Side-chain substitutions in a nanobody designed against RlmB

The target is RlmB, a bacterial methyltransferase that modifies a guanosine ribose in 23S ribosomal RNA. The site is a mostly helical surface with adjoining loops, where nonpolar side chains lie among several arginines.

Target sequence: MGRNSVHKIKRPPRYSQTSAPLLLENEDDLMDLIERESNPLILILEGVQDPHNLGACLRTASGAGVHAVLAPIKGACGITDTVRDIACGGADEIPFLKVKNIQNTIRKLKDKGLQVVGTSDRGQTSLYDVSLDQPTALVLGSEGWGLRKITSELCDCLINIPMAGTVDCLNVSVSAGICLYETVRQRRN

Starting nanobody (VHH) sequence: QVQLQESGGGLVQAGGSLRLSCKASGITVSRSLMTWYRQAPGKERELVALIFFDGDTFTVDSVKGRFTISRDNVQNTVYLEMNNLKPEDTAVYYCNAISIERGGEYWGQGTQVTVSS

The two are predicted to dock like this:
């Protein structure tokens, strides 16, 4: 694990600007991208197999100014024509990288100074109490299993999304939308 | 059944104003993250403005000071007040809702805004 250093350079949000390069071929490209950003925001999807969910996550990620989306090589949907259609251009704006070992990637991100925030219905901290205006990797699990235990243990904190009178878990694309736009709210200015 | 119904689009001269409405049924706008997106011909869909659960708002820089998002909880409707319209604002405008109470994301069919130069 290398040393982590994130240079703080003020950047405007990327709501309608051309984003970073479309092709991330490996994790070294990802780490280079992160070092260029003063306040990186990474979205990690640990079990999203449904193209509709992935497309919606990518669309929201583009709107929120996410710098890269990561998913494991196994058990995750790739960028298909269906995903591109649902993402409404977001799939082409946001660097998307499939990685062999999500846990090793998380360790590298922590070494680069990113806090790692996982979502869990059993999380002890509300989304609205976590500071997201800092280098952050947000980790979402599948609807059926949530985050894997080993992934949860690597997170610096586990947050919940407060719910009123509904089921215990949210669709992953809903969770992404709520978490990412709360990040936008905190990072504005 | 959740439904979002946009209205208020149309043709307007540059410098003019329009007010878009998004009437929701099947969800409560105050318990949803409500967003306006737009998509110009040949361009990607982009965020315009959003209103949070507590009524706080965010508007992207390209329309800041010209567009205002607001919400009427009694009528269960979200608005986009668009002033000083420019030809580059020409797009289909979409209402989007992310509902905690229903656990889903919902879209309207879109309303066309055309700004003549």
């Amino acid at each position: 694990m290398g040393r982590n250093s994130v240079h703080k350079i003020k950047r405007p949000p990327r709501y309608s600007q051309t984003s970073a390069p479309l092709l991330l071929e490996n994790e070294d490209d990802l780490m280079d991208l992160i070092e260029r950003e003063s306040n990186p925001l990474i979205l990690i999807l640990e079990g999203v197999q449904d193209p509709h969910n992935l497309g919606a996550c990518l669309r929201t990620a583009s709107g929120a100014g996410v710098h890269a989306v990561l998913a494991p090589i196994k058990g995750a949907c790739g960028i298909t024509d269906t995903v591109r259609d649902i993402a409404c251009g977001g799939a082409d704006e946001i660097p998307f990288l499939k990685v062999k070992n999500i846990q090793n990637t998380i360790r590298k991100l922590k070494d680069k100074g990113l806090q790692v925030v996982g979502t869990s219905d059993r999380g002890q901290t509300s989304l609205y109490d976590v500071s997201l205006d800092q280098p952050t990797a947000l980790v979402l699990g599948s609807e059926g299993w949530g985050l894997r235990k080993i992934t949860s243990e690597l997170c610096d904190c586990l947050i919940n999304i407060p719910m009123a009178g509904t089921v215990d878990c949210l669709n992953v694309s809903v969770s992404a939308g709520i978490c990412l736009y709360e990040t936008v709210r905190q990072r504005r200015n | 059944q959740v439904q979002l119904q946009e209205s208020g689009g149309g043709l307007v001269q540059a410098g003019g104003s329009l007010r878009l409405s998004c009437k929701a049924s099947g969800i409560t706008v105050s318990r949803s993250l409500m967003t306006w997106y737009r998509q110009a011909p040949g361009k990607e869909r982009e965020l315009v403005a959003l209103i949070f659960f507590d009524g706080d708002t965010f508007t992207v820089d390209s329309v800041k000071g010209r567009f205002t998002i607001s919400r009427d909880n009694v009528q269960n409707t979200v608005y986009l007040e668009m002033n000083n319209l420019k030809p580059e604002d020409t797009a289909v405008y979409y209402c989007n809702a992310i509902s905690i109470e229903r656990g889903g994301e919902y879209w309207g069919q879109g309303t066309q805004v055309t700004v003549s130069s």

All structures and outcomes are computed rather than measured, with each substitution's effect inferred from the predicted interface. Numbering runs sequentially along each chain and follows no antibody scheme. Each variant is built on, and compared with, the best design so far, called the template.

In the starting model, binder residues L33, L47, L50 and F52 gather around target Y181, while I98 and I100 of CDR3 cover target M163, V174, G177 and I178. Binder D54, D56 and E105 form salt bridges with target R185, R188 and R59, respectively. The framework also takes part, with E44 and R45 against the target loop containing C88 and G89.

The first variant carries L50N in CDR2, where the leucine rests against target Y181. It ranks far lower than the starting design. No reliable pose is obtained, so the new contacts are unknown, although a smaller, polar amide may cover the tyrosine ring less well in these surroundings.

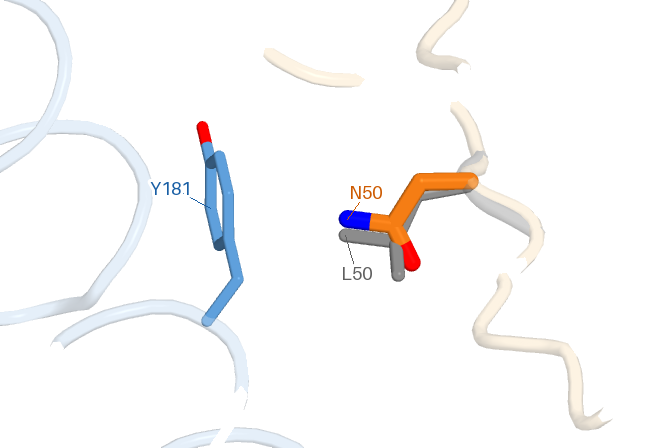
L50N is overlaid on the template's pose beside target Y181, with the old side chain in gray, the new one in orange and the target in blue. Here and below, any dashes link polar atoms that lie close in one sampled model; a bond that most other predictions lack is treated as absent in the text.

T35V+I100Y+G103L+E105F alters CDR1 and CDR3. In the template, T35 has no consistent partner, I100 lies against target M163 and I178, G103 grazes target L170, N171 and V174, and E105 pairs with target R59. The combination is predicted to diminish binding greatly. The nanobody cannot be placed with confidence. Removal of the salt bridge and added bulk in CDR3 are both plausible causes.

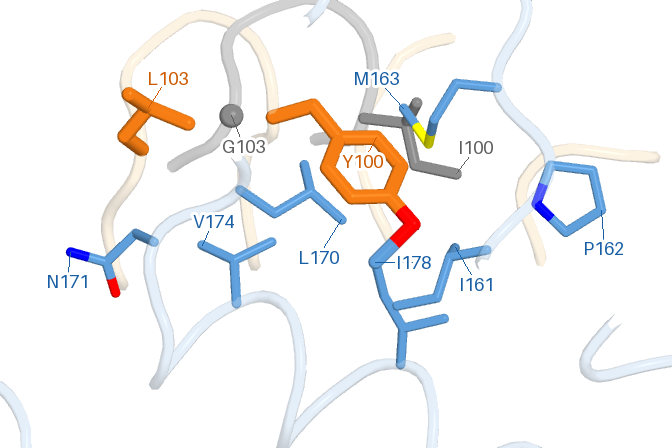
I100Y and G103L are shown with target residues including M163, L170, N171, V174 and I178.

G104D replaces a CDR3 glycine that only brushes target V174. Predicted affinity is much lower, and the pose is uncertain. So slight a contact does little to explain the result, but the loop may need glycine's backbone freedom, or a carboxylate may be costly beside the nonpolar valine.

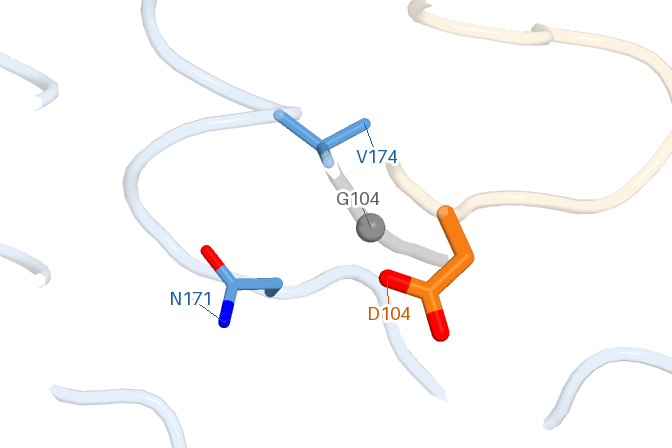
G104D is shown with target N171 and V174.

L50N+D56N+I98L+G103Q spans CDR2 and CDR3. Beforehand, L50 contacts target Y181, D56 lies against target R185 and pairs with R188, I98 meets target V174 and G177, and G103 skims the target around L170 and N171. This variant ranks higher and becomes the template.

The new Q103 rests on target L170 and hydrogen-bonds to the backbone of N171, while L98 retains contact with target G177. N50 only grazes target Y181, N56 has no steady partner, and the salt bridges to target R185 and R188 are gone. Binder Y37, F52 and F58 gain packing against target Y181, E182 and R185, respectively. A glutamine amide reaching the target backbone is an attractive explanation, but no substitution is isolated here. Since L50N was unfavorable alone, its cost appears to be offset or altered by the accompanying changes.

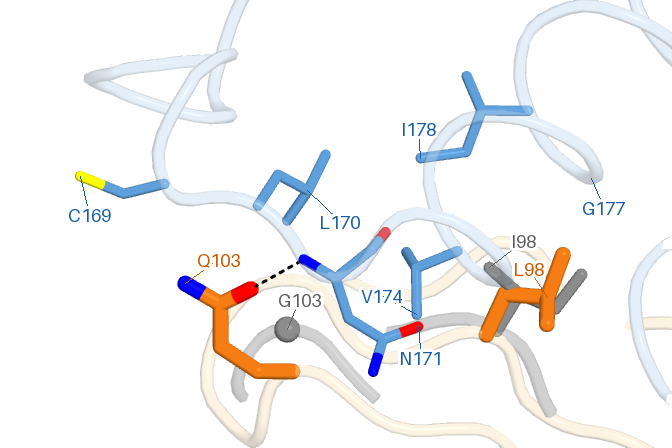
I98L and G103Q are shown with target C169, L170, N171, V174, G177 and I178.

F52M exchanges a CDR2 ring that touches target Y181, E182 and R185 for a flexible thioether chain. The substitution is predicted to boost binding markedly and is carried forward. M52 keeps the contact with target Y181. Binder Y37 gives up its packing and hydrogen bond there to lie against target R59, while L33 gains target G177 and E44 gains target C88. Methionine probably preserves nonpolar contact while letting the surrounding face settle in a way the rigid ring did not.

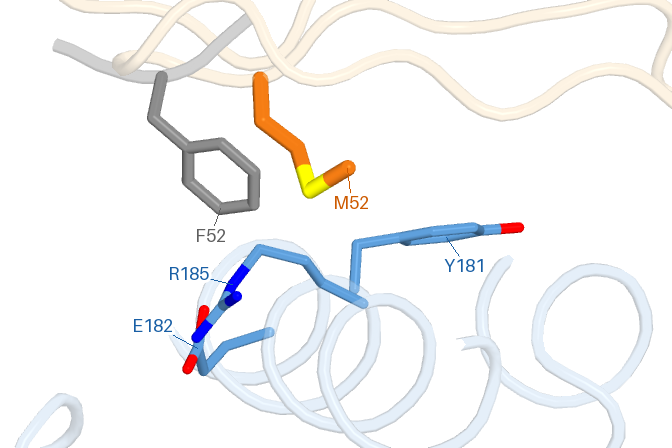
F52M is shown with target Y181, E182 and R185.

In E105S, the residue replaced is the CDR3 glutamate paired with target R59. The variant ranks far worse, and no dependable pose emerges. Serine is short and uncharged, so loss of the salt bridge is the likely reason.

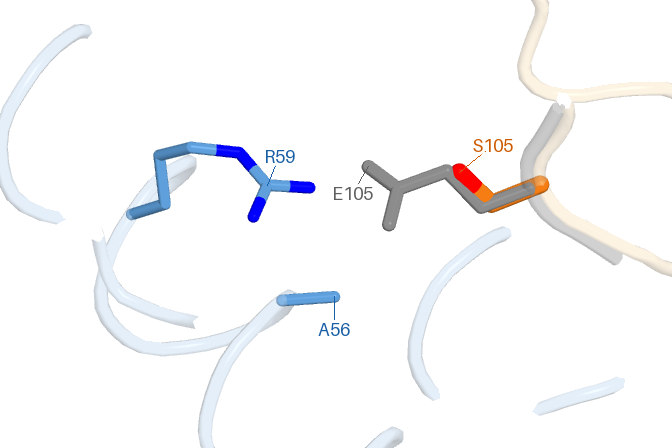
E105S is overlaid on the template's pose near target A56 and R59.

S99Y puts a large aromatic residue at a CDR3 position where serine lightly touches target V174. It is predicted to destabilize the complex substantially. The tyrosine makes no more contact than the serine did, and the nanobody shifts. Binder R31 gains a hydrogen bond to the backbone of target A164, but L47 leaves target G63, I100 leaves target I178, and Q103 loses a hydrogen bond that the template makes to the backbone of target C169. Accommodating the ring seems to displace more useful contacts.

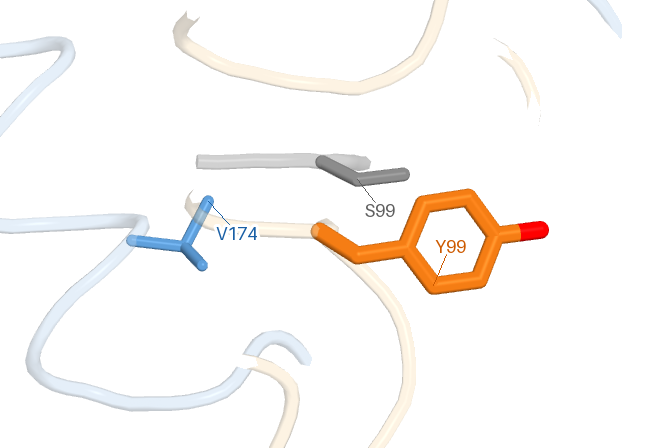
S99Y is shown with target V174.

The next variant is L33H+F53W+N56Q+F58L. In the template, L33 sits on target G177, F53 on M163 and I178, N56 on R185, and F58 on Y181 and V184. Its predicted affinity is far lower. In an altered pose, H33 meets target Y181, W53 meets R185 and Q56 hydrogen-bonds to N189, while L58 makes only glancing contacts. Binder M52 loses target Y181, and Q103 again loses its bond to target C169. The new contacts apparently fail to replace the original nonpolar fit, though no single substitution can be blamed.

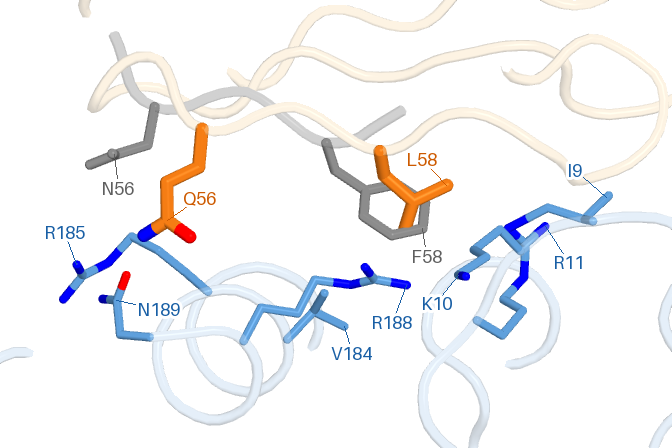
F58L and N56Q are shown with target residues including V184, R185, R188 and N189.

N50L+F53P+I100K+E105D changes the residues contacting target Y181 (N50), M163 and I178 (F53), M163, L170 and I178 (I100), and R59 (E105). It ranks much lower than the template and yields no trustworthy pose. Lysine would bring charge into a hydrophobic patch, and the shorter aspartate may reach the arginine poorly, but the individual effects cannot be separated.

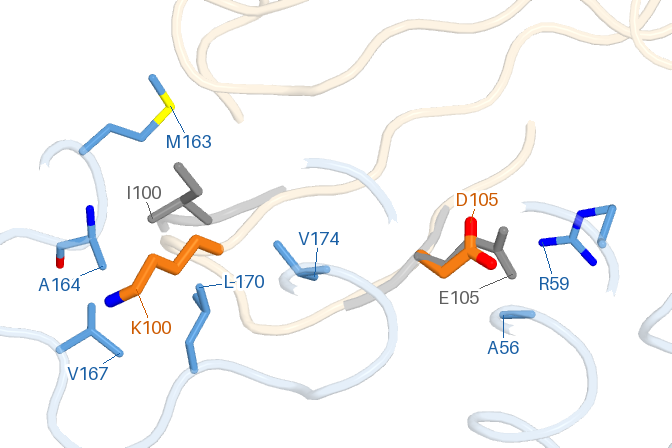
I100K and E105D are overlaid on the template's pose with target residues including R59, M163 and L170.

In N50M+M52I+N56F+E105W, the outgoing N50 and M52 both touch target Y181, N56 touches target R185, and E105 pairs with target R59. A large drop in binding is predicted, with the nanobody's placement unresolved. Tryptophan cannot form the salt bridge, so the result agrees with E105S, although the CDR2 changes may also contribute.

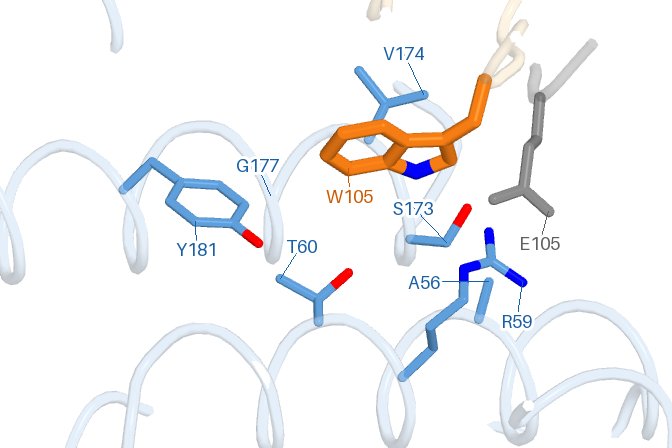
E105W is shown with target residues including A56, R59, T60 and Y181.

T57Q+F58Q+S99D+Q103Y again involves both loops. Binder T57 bonds through its backbone to target R188, F58 covers target Y181 and V184, S99 brushes target V174, and Q103 bonds to the backbone of target C169 and N171. This variant ranks far worse, and its contacts cannot be assigned reliably. It removes both an aromatic packing group and the amide that engages the target loop, and either loss could matter.

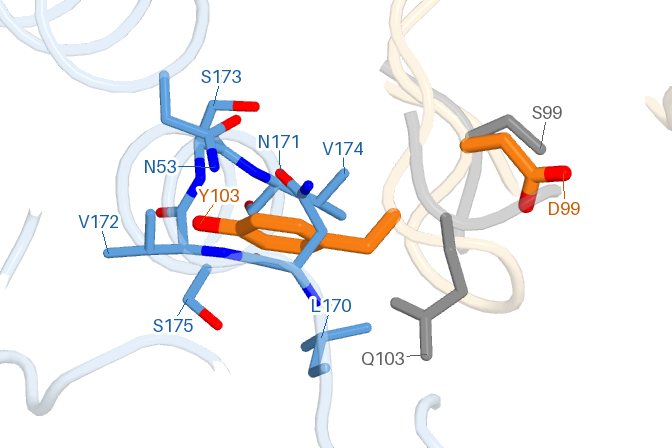
Q103Y and S99D are overlaid on the template's pose with target residues including L170, N171 and V174.

N50E introduces a carboxylate where asparagine lies against target Y181. Predicted affinity falls sharply, and no well-defined pose is found. A likely reason is the cost of removing water from a charged group next to the tyrosine ring.

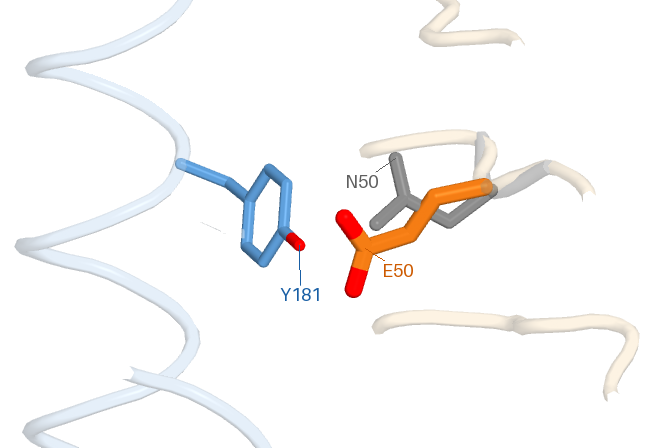
N50E is overlaid on the template's pose beside target Y181.

N50F replaces the same neighbor of target Y181 with an aromatic ring. The variant ranks lower. F50 contacts target Y181 and R185, binder Y37 regains its hydrogen bond to Y181, and L33 and M52 pick up target I178 and Y128, respectively. However, Y37 leaves target R59, and E44 leaves target C88 and G89. The larger side chain may gain local packing at the expense of the framework's fit.

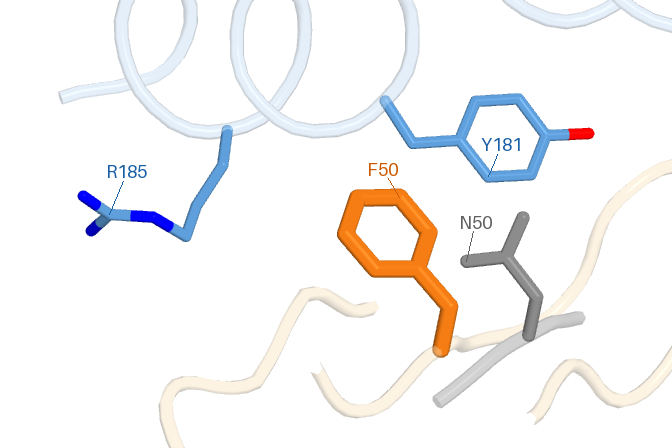
N50F is shown with target Y181 and R185.

L33E+F53L+L98F+I100V touches all three CDRs. In the template, L33 lies on target G177, L98 loosely borders target T60, S173, V174 and G177, and F53 and I100 share target M163 and I178. The set is predicted to destabilize the complex severely, leaving no credible pose. A buried charge at position 33, crowding at 98 or reduced coverage by 53 and 100 could each be responsible.

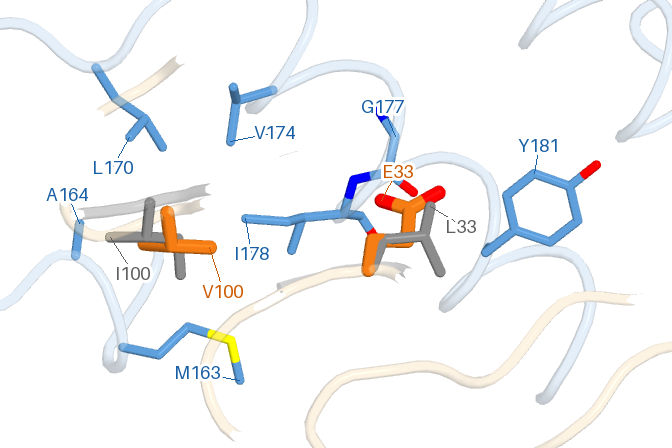
I100V and L33E are overlaid on the template's pose with target residues including M163, G177, I178 and Y181.

F53P, now on its own, replaces the phenylalanine resting on target M163 and I178. It ranks better and becomes the template. Proline keeps both contacts despite its smaller size, and neighboring binder D54 gains contact with target Y128. The compact ring may supply enough nonpolar surface while restraining CDR2 in a suitable shape. Its earlier appearance in a low-ranking combination shows how a group of substitutions can hide a useful one.

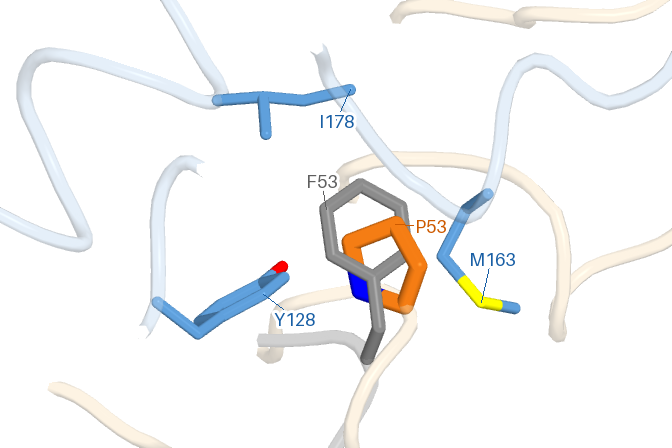
F53P is shown with target Y128, M163 and I178.

L98T alters a CDR3 leucine that now lies against target V174. The substitution is predicted to diminish binding strongly, and the pose becomes indeterminate. Threonine is shorter and more polar than either leucine or the original isoleucine, and probably covers this part of the helix poorly.

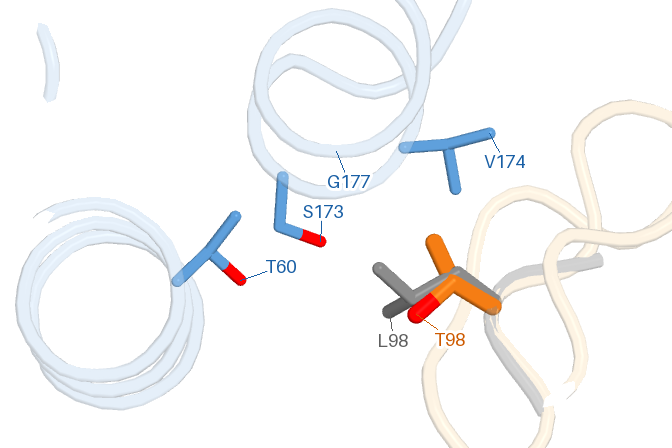
L98T is overlaid on the template's pose with target T60, S173, V174 and G177.

The best design overall is L50N+F52M+F53P+D56N+I98L+G103Q. It ranks far higher than the starting nanobody, and its interface is predicted with confidence.

Final sequence: QVQLQESGGGLVQAGGSLRLSCKASGITVSRSLMTWYRQAPGKERELVANIMPDGNTFTVDSVKGRFTISRDNVQNTVYLEMNNLKPEDTAVYYCNALSIERQGEYWGQGTQVTVSS

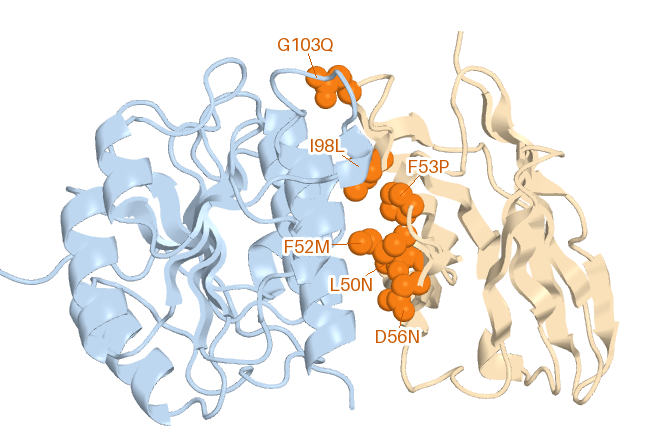
The final complex is shown with the target in pale blue, the binder in pale orange and the side chains that differ from the start as orange spheres.

Against this site, the predictions favor a closely fitted, largely nonpolar center held by specific polar contacts. Binder M52 and F58 cover target Y181, P53 and I100 cover target M163 and I178, and L33 and L98 meet target G177 and V174. Flexible methionine at 52 and compact proline at 53 are each preferred to phenylalanine, and leucine at 98 is preferred to threonine. The favored polar residues are glutamate at 105, paired with target R59, and glutamine at 103, bonded to the backbone of target C169 and N171, although the glutamine is never tested alone. The starting salt bridges to target R185 and R188 appear dispensable.

Binder position 50 depends on context: leucine is preferred to asparagine in the starting design, while asparagine is preferred to glutamate or phenylalanine in the later one. The predictions also favor keeping the small residues S99 and G104. They weigh against removing the charge at 105, placing new charge beside the nonpolar center, and adding bulk that draws the framework away from target R59, G63 and the C88 loop.